A tryptophan sits on a beta strand of this target, a bacterial SpoIIE family protein phosphatase, and the nanobody's CDR3 loop runs alongside it. All structures and outcomes here come from computer prediction, so real binding could differ.

The target: PGYLPLAGETASGDAWAVARQRHTLTLLMVDGLGHGPEAAKAATAAVQAMAQQPSLRPAEQLAVCHQALRTTRGAALAVALLDPAAGLLHFAGVGNISACIIDHGPRRQLVSHNGIVGHNMRKVQEFTLPCAPGALIVMASDGISTQWDLDQYPGLAGCAPSVIAAVLLRDCARGRDDASVLVQRCPEAA

The starting nanobody: QVQLVESGGGLVQAGGSLRLSCAASGSIFSTGPSGWYRQAPGKQRELVAVITSSGSTKYADSVEGRSTISSDNAKNTVYLQLSSLKPEDTAVYYCNAFRFTYVGGEILEEYWGQGTQVTVSS

Numbering is sequential along each chain, with no antibody scheme. Nanobody residues 106, 108 and 110 make backbone hydrogen bonds to target W16, V18 and R20, while CDR1 and CDR2 reach target P54 and Q52. Each mutant is compared with the reference, the best design so far.

## L108R

Q: Nanobody L108 pairs with target V18 and R20 and packs against A19, A51 and P54. Does L108R do anything to predicted binding?

A: Yes, it weakens it greatly. The mutant has no reliable pose, probably because a long, charged side chain suits this nonpolar patch poorly.

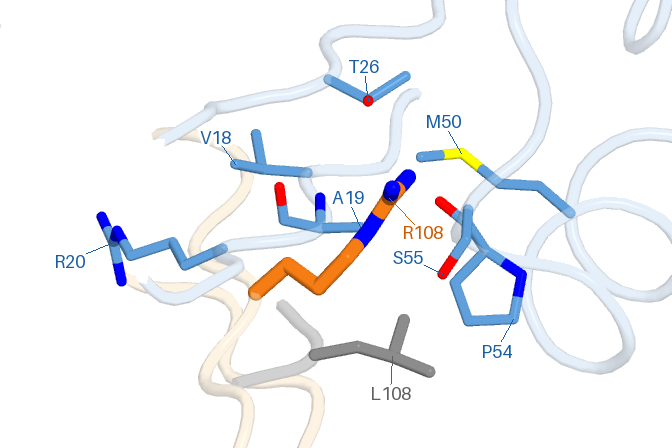
L108R overlaid on the reference pose, with the old side chain gray, the new one orange and target residues, including A19 and P54, blue. In every panel, a dashed line is a polar contact in that particular model; the text counts only contacts that most of the models share.

## K58Y

Q: Nanobody K58, in CDR2, has no consistent target contact. Is K58Y predicted to bind more strongly?

A: No, it appears to bind far more weakly. Its placement becomes uncertain, which the contacts don't explain.

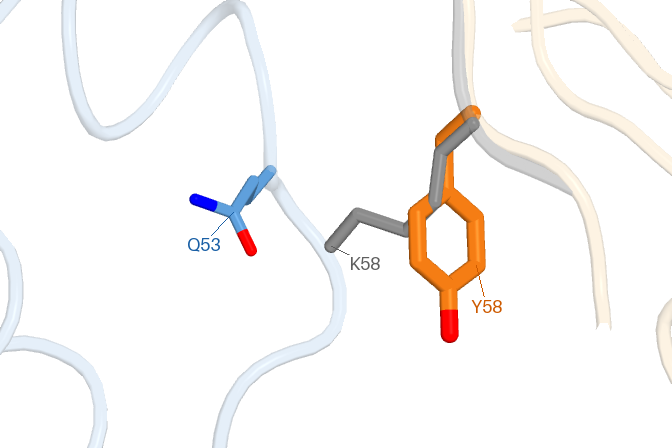
K58Y overlaid on the reference pose, with target Q53.

## E109S

Q: Nanobody E109 only grazes target R20. In which direction does E109S push predicted binding?

A: Sharply downward, with no dependable pose. The negative charge near the arginine may matter more than the light contact suggests.

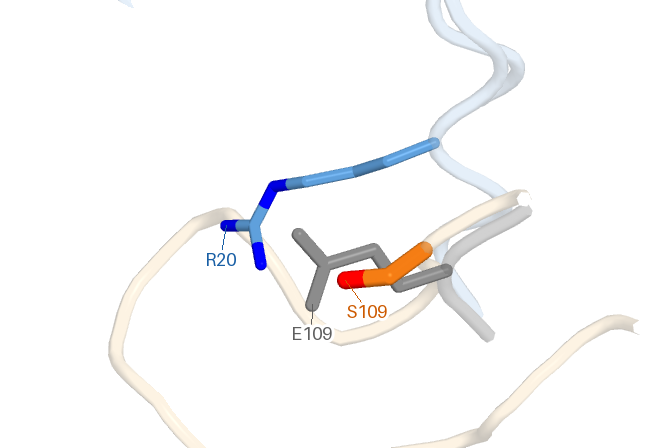
E109S overlaid on the reference pose, with target R20.

## L108Y

Q: Back at the nanobody leucine lying against target A19, A51 and P54, does L108Y affect predicted binding?

A: Yes, it weakens it, though less than arginine does. The pose is again uncertain. Both replacements are larger and more polar than leucine, so the patch probably prefers a compact hydrophobe.

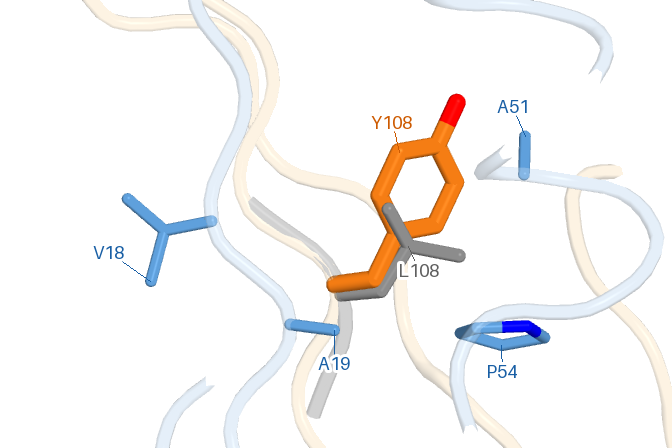
L108Y with target V18, A19, A51 and P54.

## T52Y

Q: Nanobody T52 hydrogen-bonds to target Q52. Is T52Y expected to bind more strongly?

A: No, it appears much weaker, and no clear binding mode emerges. Tyrosine keeps a hydroxyl, but on a bulky ring that may not fit here.

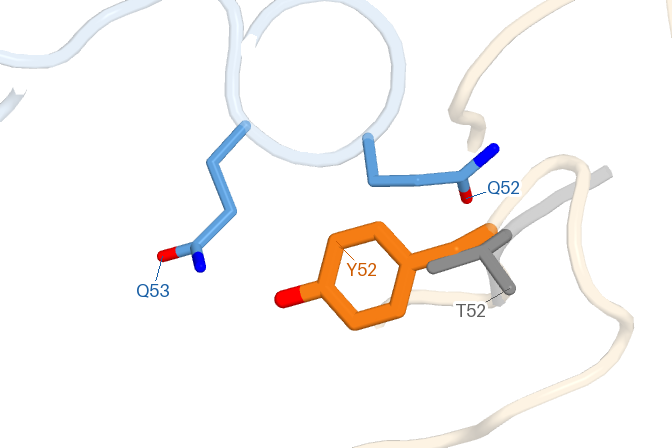
T52Y overlaid on the reference pose, with target Q52 and Q53.

## G104E

Q: The backbone of nanobody G104 hydrogen-bonds to target W16. Which way does G104E push predicted binding?

A: Far downward, leaving the pose unresolved. The loop may need glycine's flexibility, or the added charge may be unwelcome.

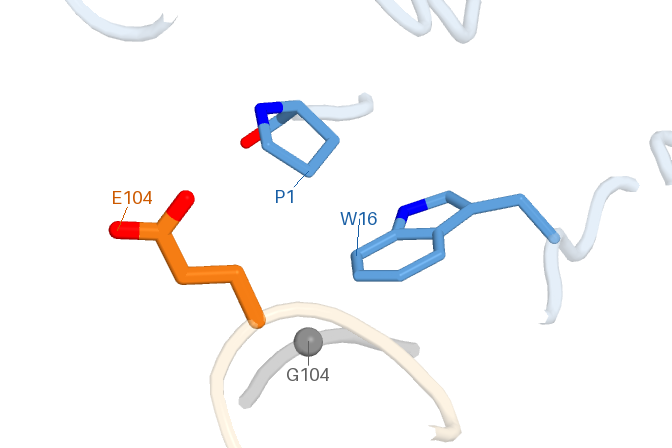
G104E with target P1 and W16.

## F98P

Q: Nanobody F98 rests against target Q21 and P54. Does F98P do anything to modelled binding?

A: Yes, it weakens it severely, and no convincing complex forms. Proline removes the aromatic ring and may also distort the base of CDR3.

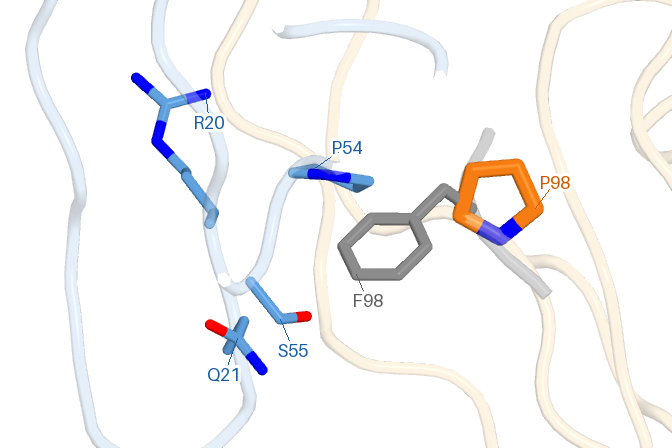
F98P overlaid on the reference pose, with target Q21 and P54.

## P33T

Q: Nanobody P33, in CDR1, packs against target P54. Is P33T predicted to bind more strongly?

A: No, it appears far weaker, with no trustworthy pose. Proline's rigid, nonpolar ring plausibly both shapes the loop and suits the target proline opposite.

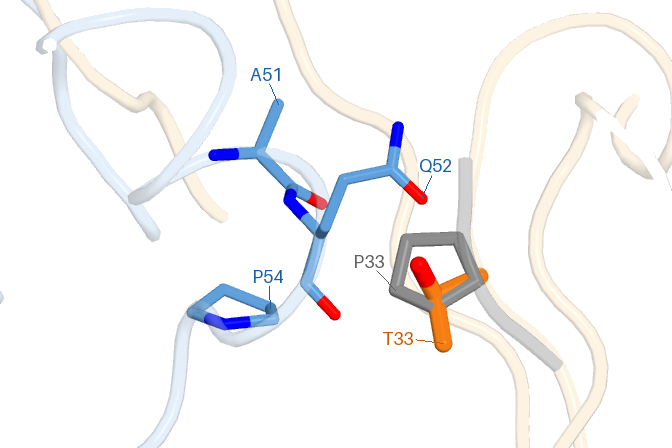
P33T overlaid on the reference pose, with target A51, Q52 and P54.

## E106V

Q: Nanobody E106 pairs with the backbone of target W16 and V18 and lies against A17 and V47. In which direction does E106V push predicted binding?

A: Strongly upward, and this mutant becomes the reference. V106 keeps the same contacts. Elsewhere, nanobody F100 now packs against target A51, and nanobody G104 loses its bond to W16. The likely gain is that a hydrophobic side chain replaces a charge in nonpolar surroundings.

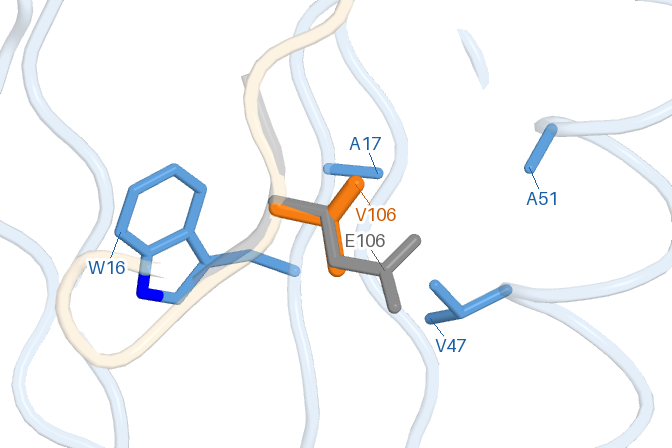
E106V with target W16, A17, V47 and A51.

## S53T

Q: Nanobody S53 hydrogen-bonds to target Q52. Does S53T do anything to predicted binding?

A: Not really, it's neutral, so the reference stands. Threonine's hydroxyl keeps the bond, while neighboring nanobody T52 loses its own bond to Q52 at no evident cost.

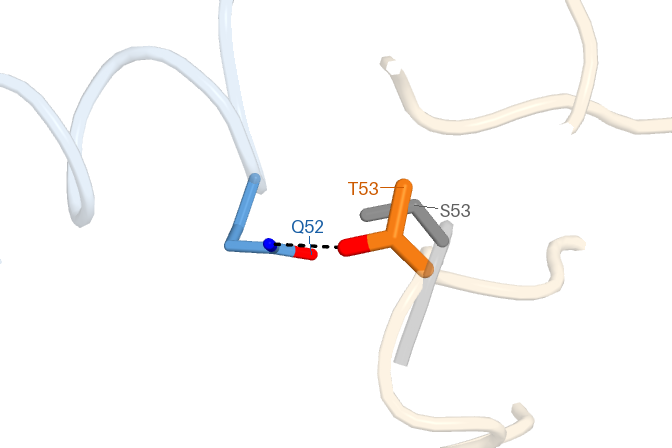
S53T with target Q52.

## F100Q

Q: Nanobody F100 packs against target A51. Is F100Q predicted to bind more strongly?

A: Yes, it appears to, and the reference is now E106V/F100Q. Q100 only brushes A51, and nanobody E109 stops packing against target R20. These thinner contacts don't explain the gain, though a polar side chain may simply suit this spot better.

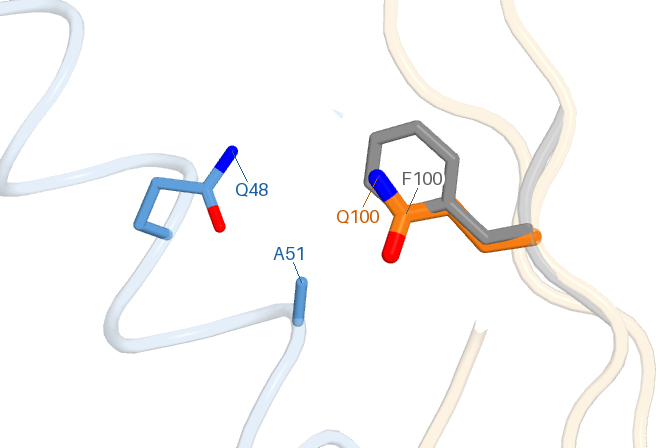
F100Q with target Q48 and A51.

## I107L

Q: Nanobody I107 lies against target W16 and V18. Which way does I107L push predicted binding?

A: Nowhere; it stays put, as does the reference. Leucine packs against V18 and R20 instead, apparently an even trade between similar hydrophobes.

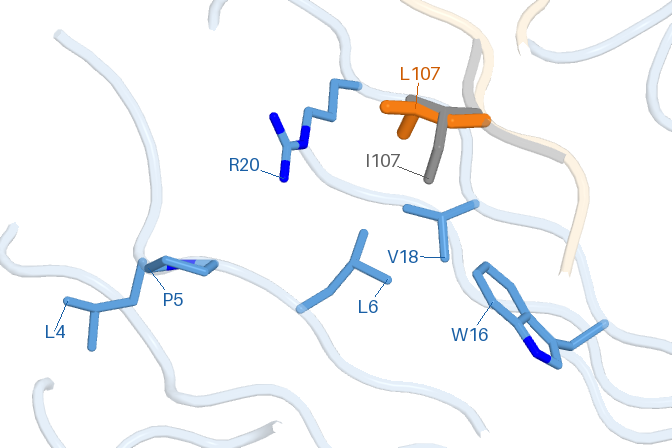
I107L with target residues including W16, V18 and R20.

## S53T with V106 and Q100

Q: In the current reference, nanobody S53 only skims target Q52. Does S53T alter predicted binding in this setting?

A: Not really, and serine stays. T53 makes no lasting target contact, suggesting that this position now contributes little.

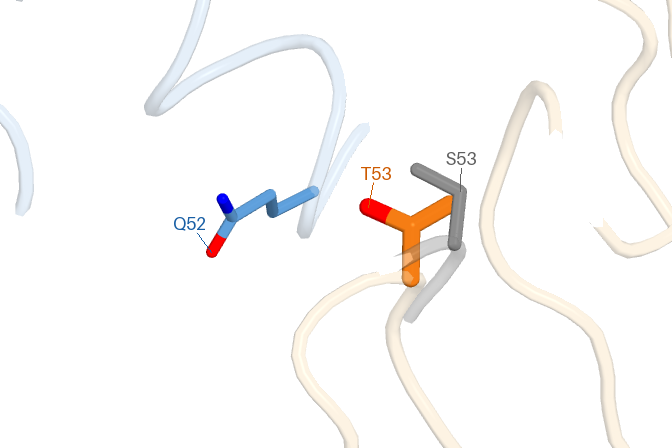
S53T with target Q52.

## G105M

Q: Nanobody G105 makes only glancing contact with target W16. Is G105M expected to bind more strongly?

A: No, it appears comparable and is not kept. Methionine packs against target W16 and V18, but nanobody I107 loses its hold on W16, so the effects may cancel.

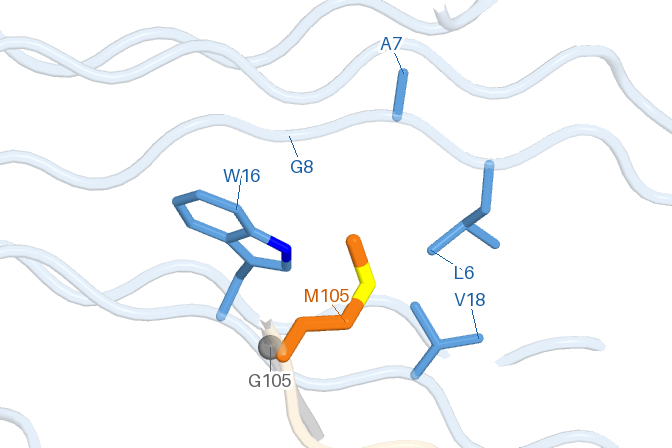
G105M with target residues including W16 and V18.

## V106L

Q: Nanobody V106 pairs with target W16 and V18 and sits against A17 and V47. Where does V106L push predicted binding?

A: Essentially nowhere, so valine stays. Leucine keeps those contacts and reaches target A51, while nanobody L108 picks up target M50. The extra packing seems to add little once this position is hydrophobic.

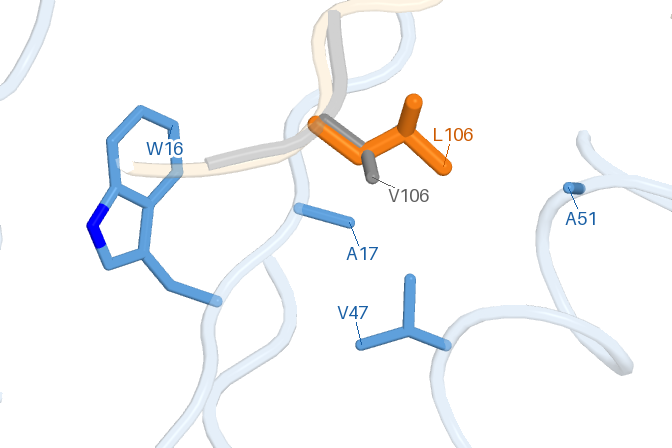
V106L with target W16, A17, V47 and A51.

## V106I

Q: At the same nanobody valine, facing target A17 and V47, does V106I do anything to predicted binding?

A: Not really, and the reference is unchanged. Isoleucine reproduces the backbone bonds and packing. With valine, leucine and isoleucine all comparable, nonpolar character probably matters more than exact shape.

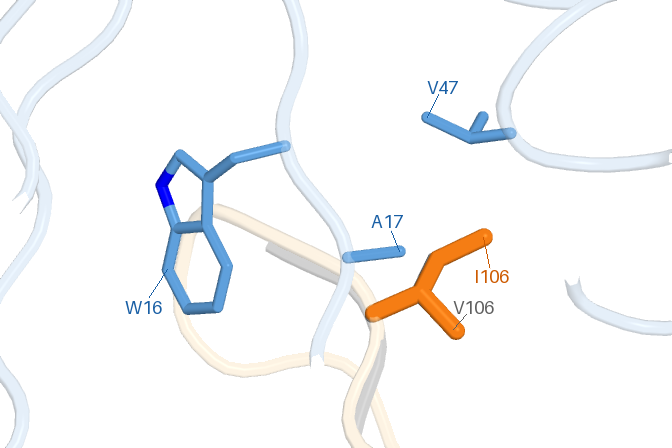
V106I with target W16, A17 and V47.

## F98M

Q: Nanobody F98 still packs against target Q21 and P54. Is F98M predicted to bind more strongly?

A: No, it appears much weaker and is dropped. Methionine only grazes target A19, A51 and P54, and nanobody P33 loses its packing on P54. Together with the proline result, this suggests that the site needs phenylalanine's broad, flat ring.

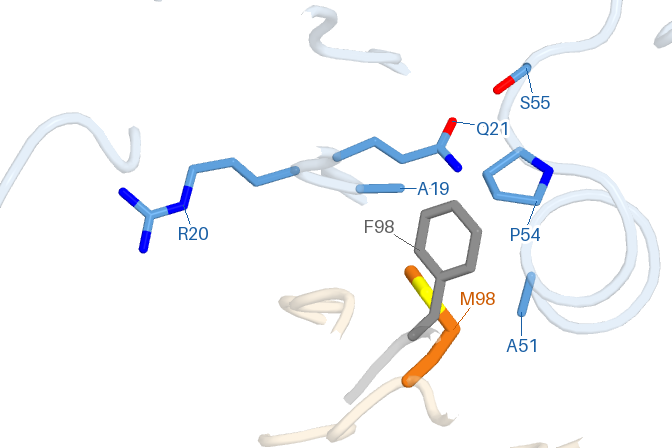
F98M with target residues including A19, Q21, A51 and P54.

## V103W

Q: Nanobody V103 makes marginal contact with target W16. In which direction does V103W push predicted binding?

A: Nowhere to speak of, so it is not carried forward. The tryptophan merely brushes target L4, P5 and W16, probably too loosely to help.

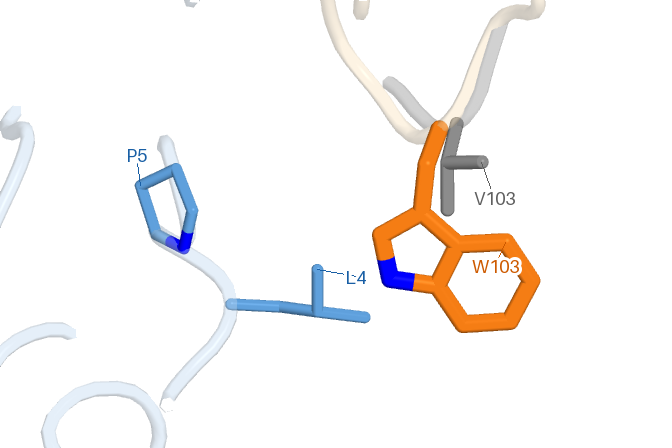
V103W with target L4 and P5.

## What this target wants

The best design overall is E106V/F100Q, with a confidently modelled interface and far stronger predicted binding than the start.

Its sequence: QVQLVESGGGLVQAGGSLRLSCAASGSIFSTGPSGWYRQAPGKQRELVAVITSSGSTKYADSVEGRSTISSDNAKNTVYLQLSSLKPEDTAVYYCNAFRQTYVGGVILEEYWGQGTQVTVSS

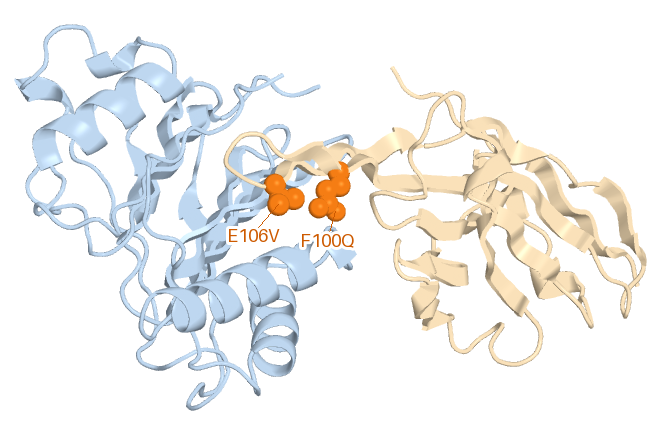
The final complex, with the target pale blue, the nanobody pale orange and the changed side chains V106 and Q100 as orange spheres.

The predictions favor a CDR3 that pairs with the target strand from W16 to R20 through nanobody positions 106, 108 and 110. They favor valine, leucine or isoleucine at 106, against target A17 and V47, and leucine at 108, against A19 and A51. Isoleucine or leucine serves at 107. Nanobody E110, never varied, also hydrogen-bonds to target Q21 and the backbone of R22.

Around this strand, they favor keeping nanobody F98 and P33 against target P54, and the small T52 beside target Q52. They also favor nanobody G104 and E109, which in the final model make a backbone hydrogen bond to target W16 and a salt bridge to R20, respectively. At nanobody position 100, glutamine is preferred to phenylalanine.

The predictions argue against glutamate at nanobody positions 104 and 106, large polar side chains at 108, tyrosine at 52 or 58, and losing the rings at 33 and 98. Extra bulk at 103 or 105 brings no expected gain. Nanobody R45 sits near the like-charged target R22, a possible liability that remains untested.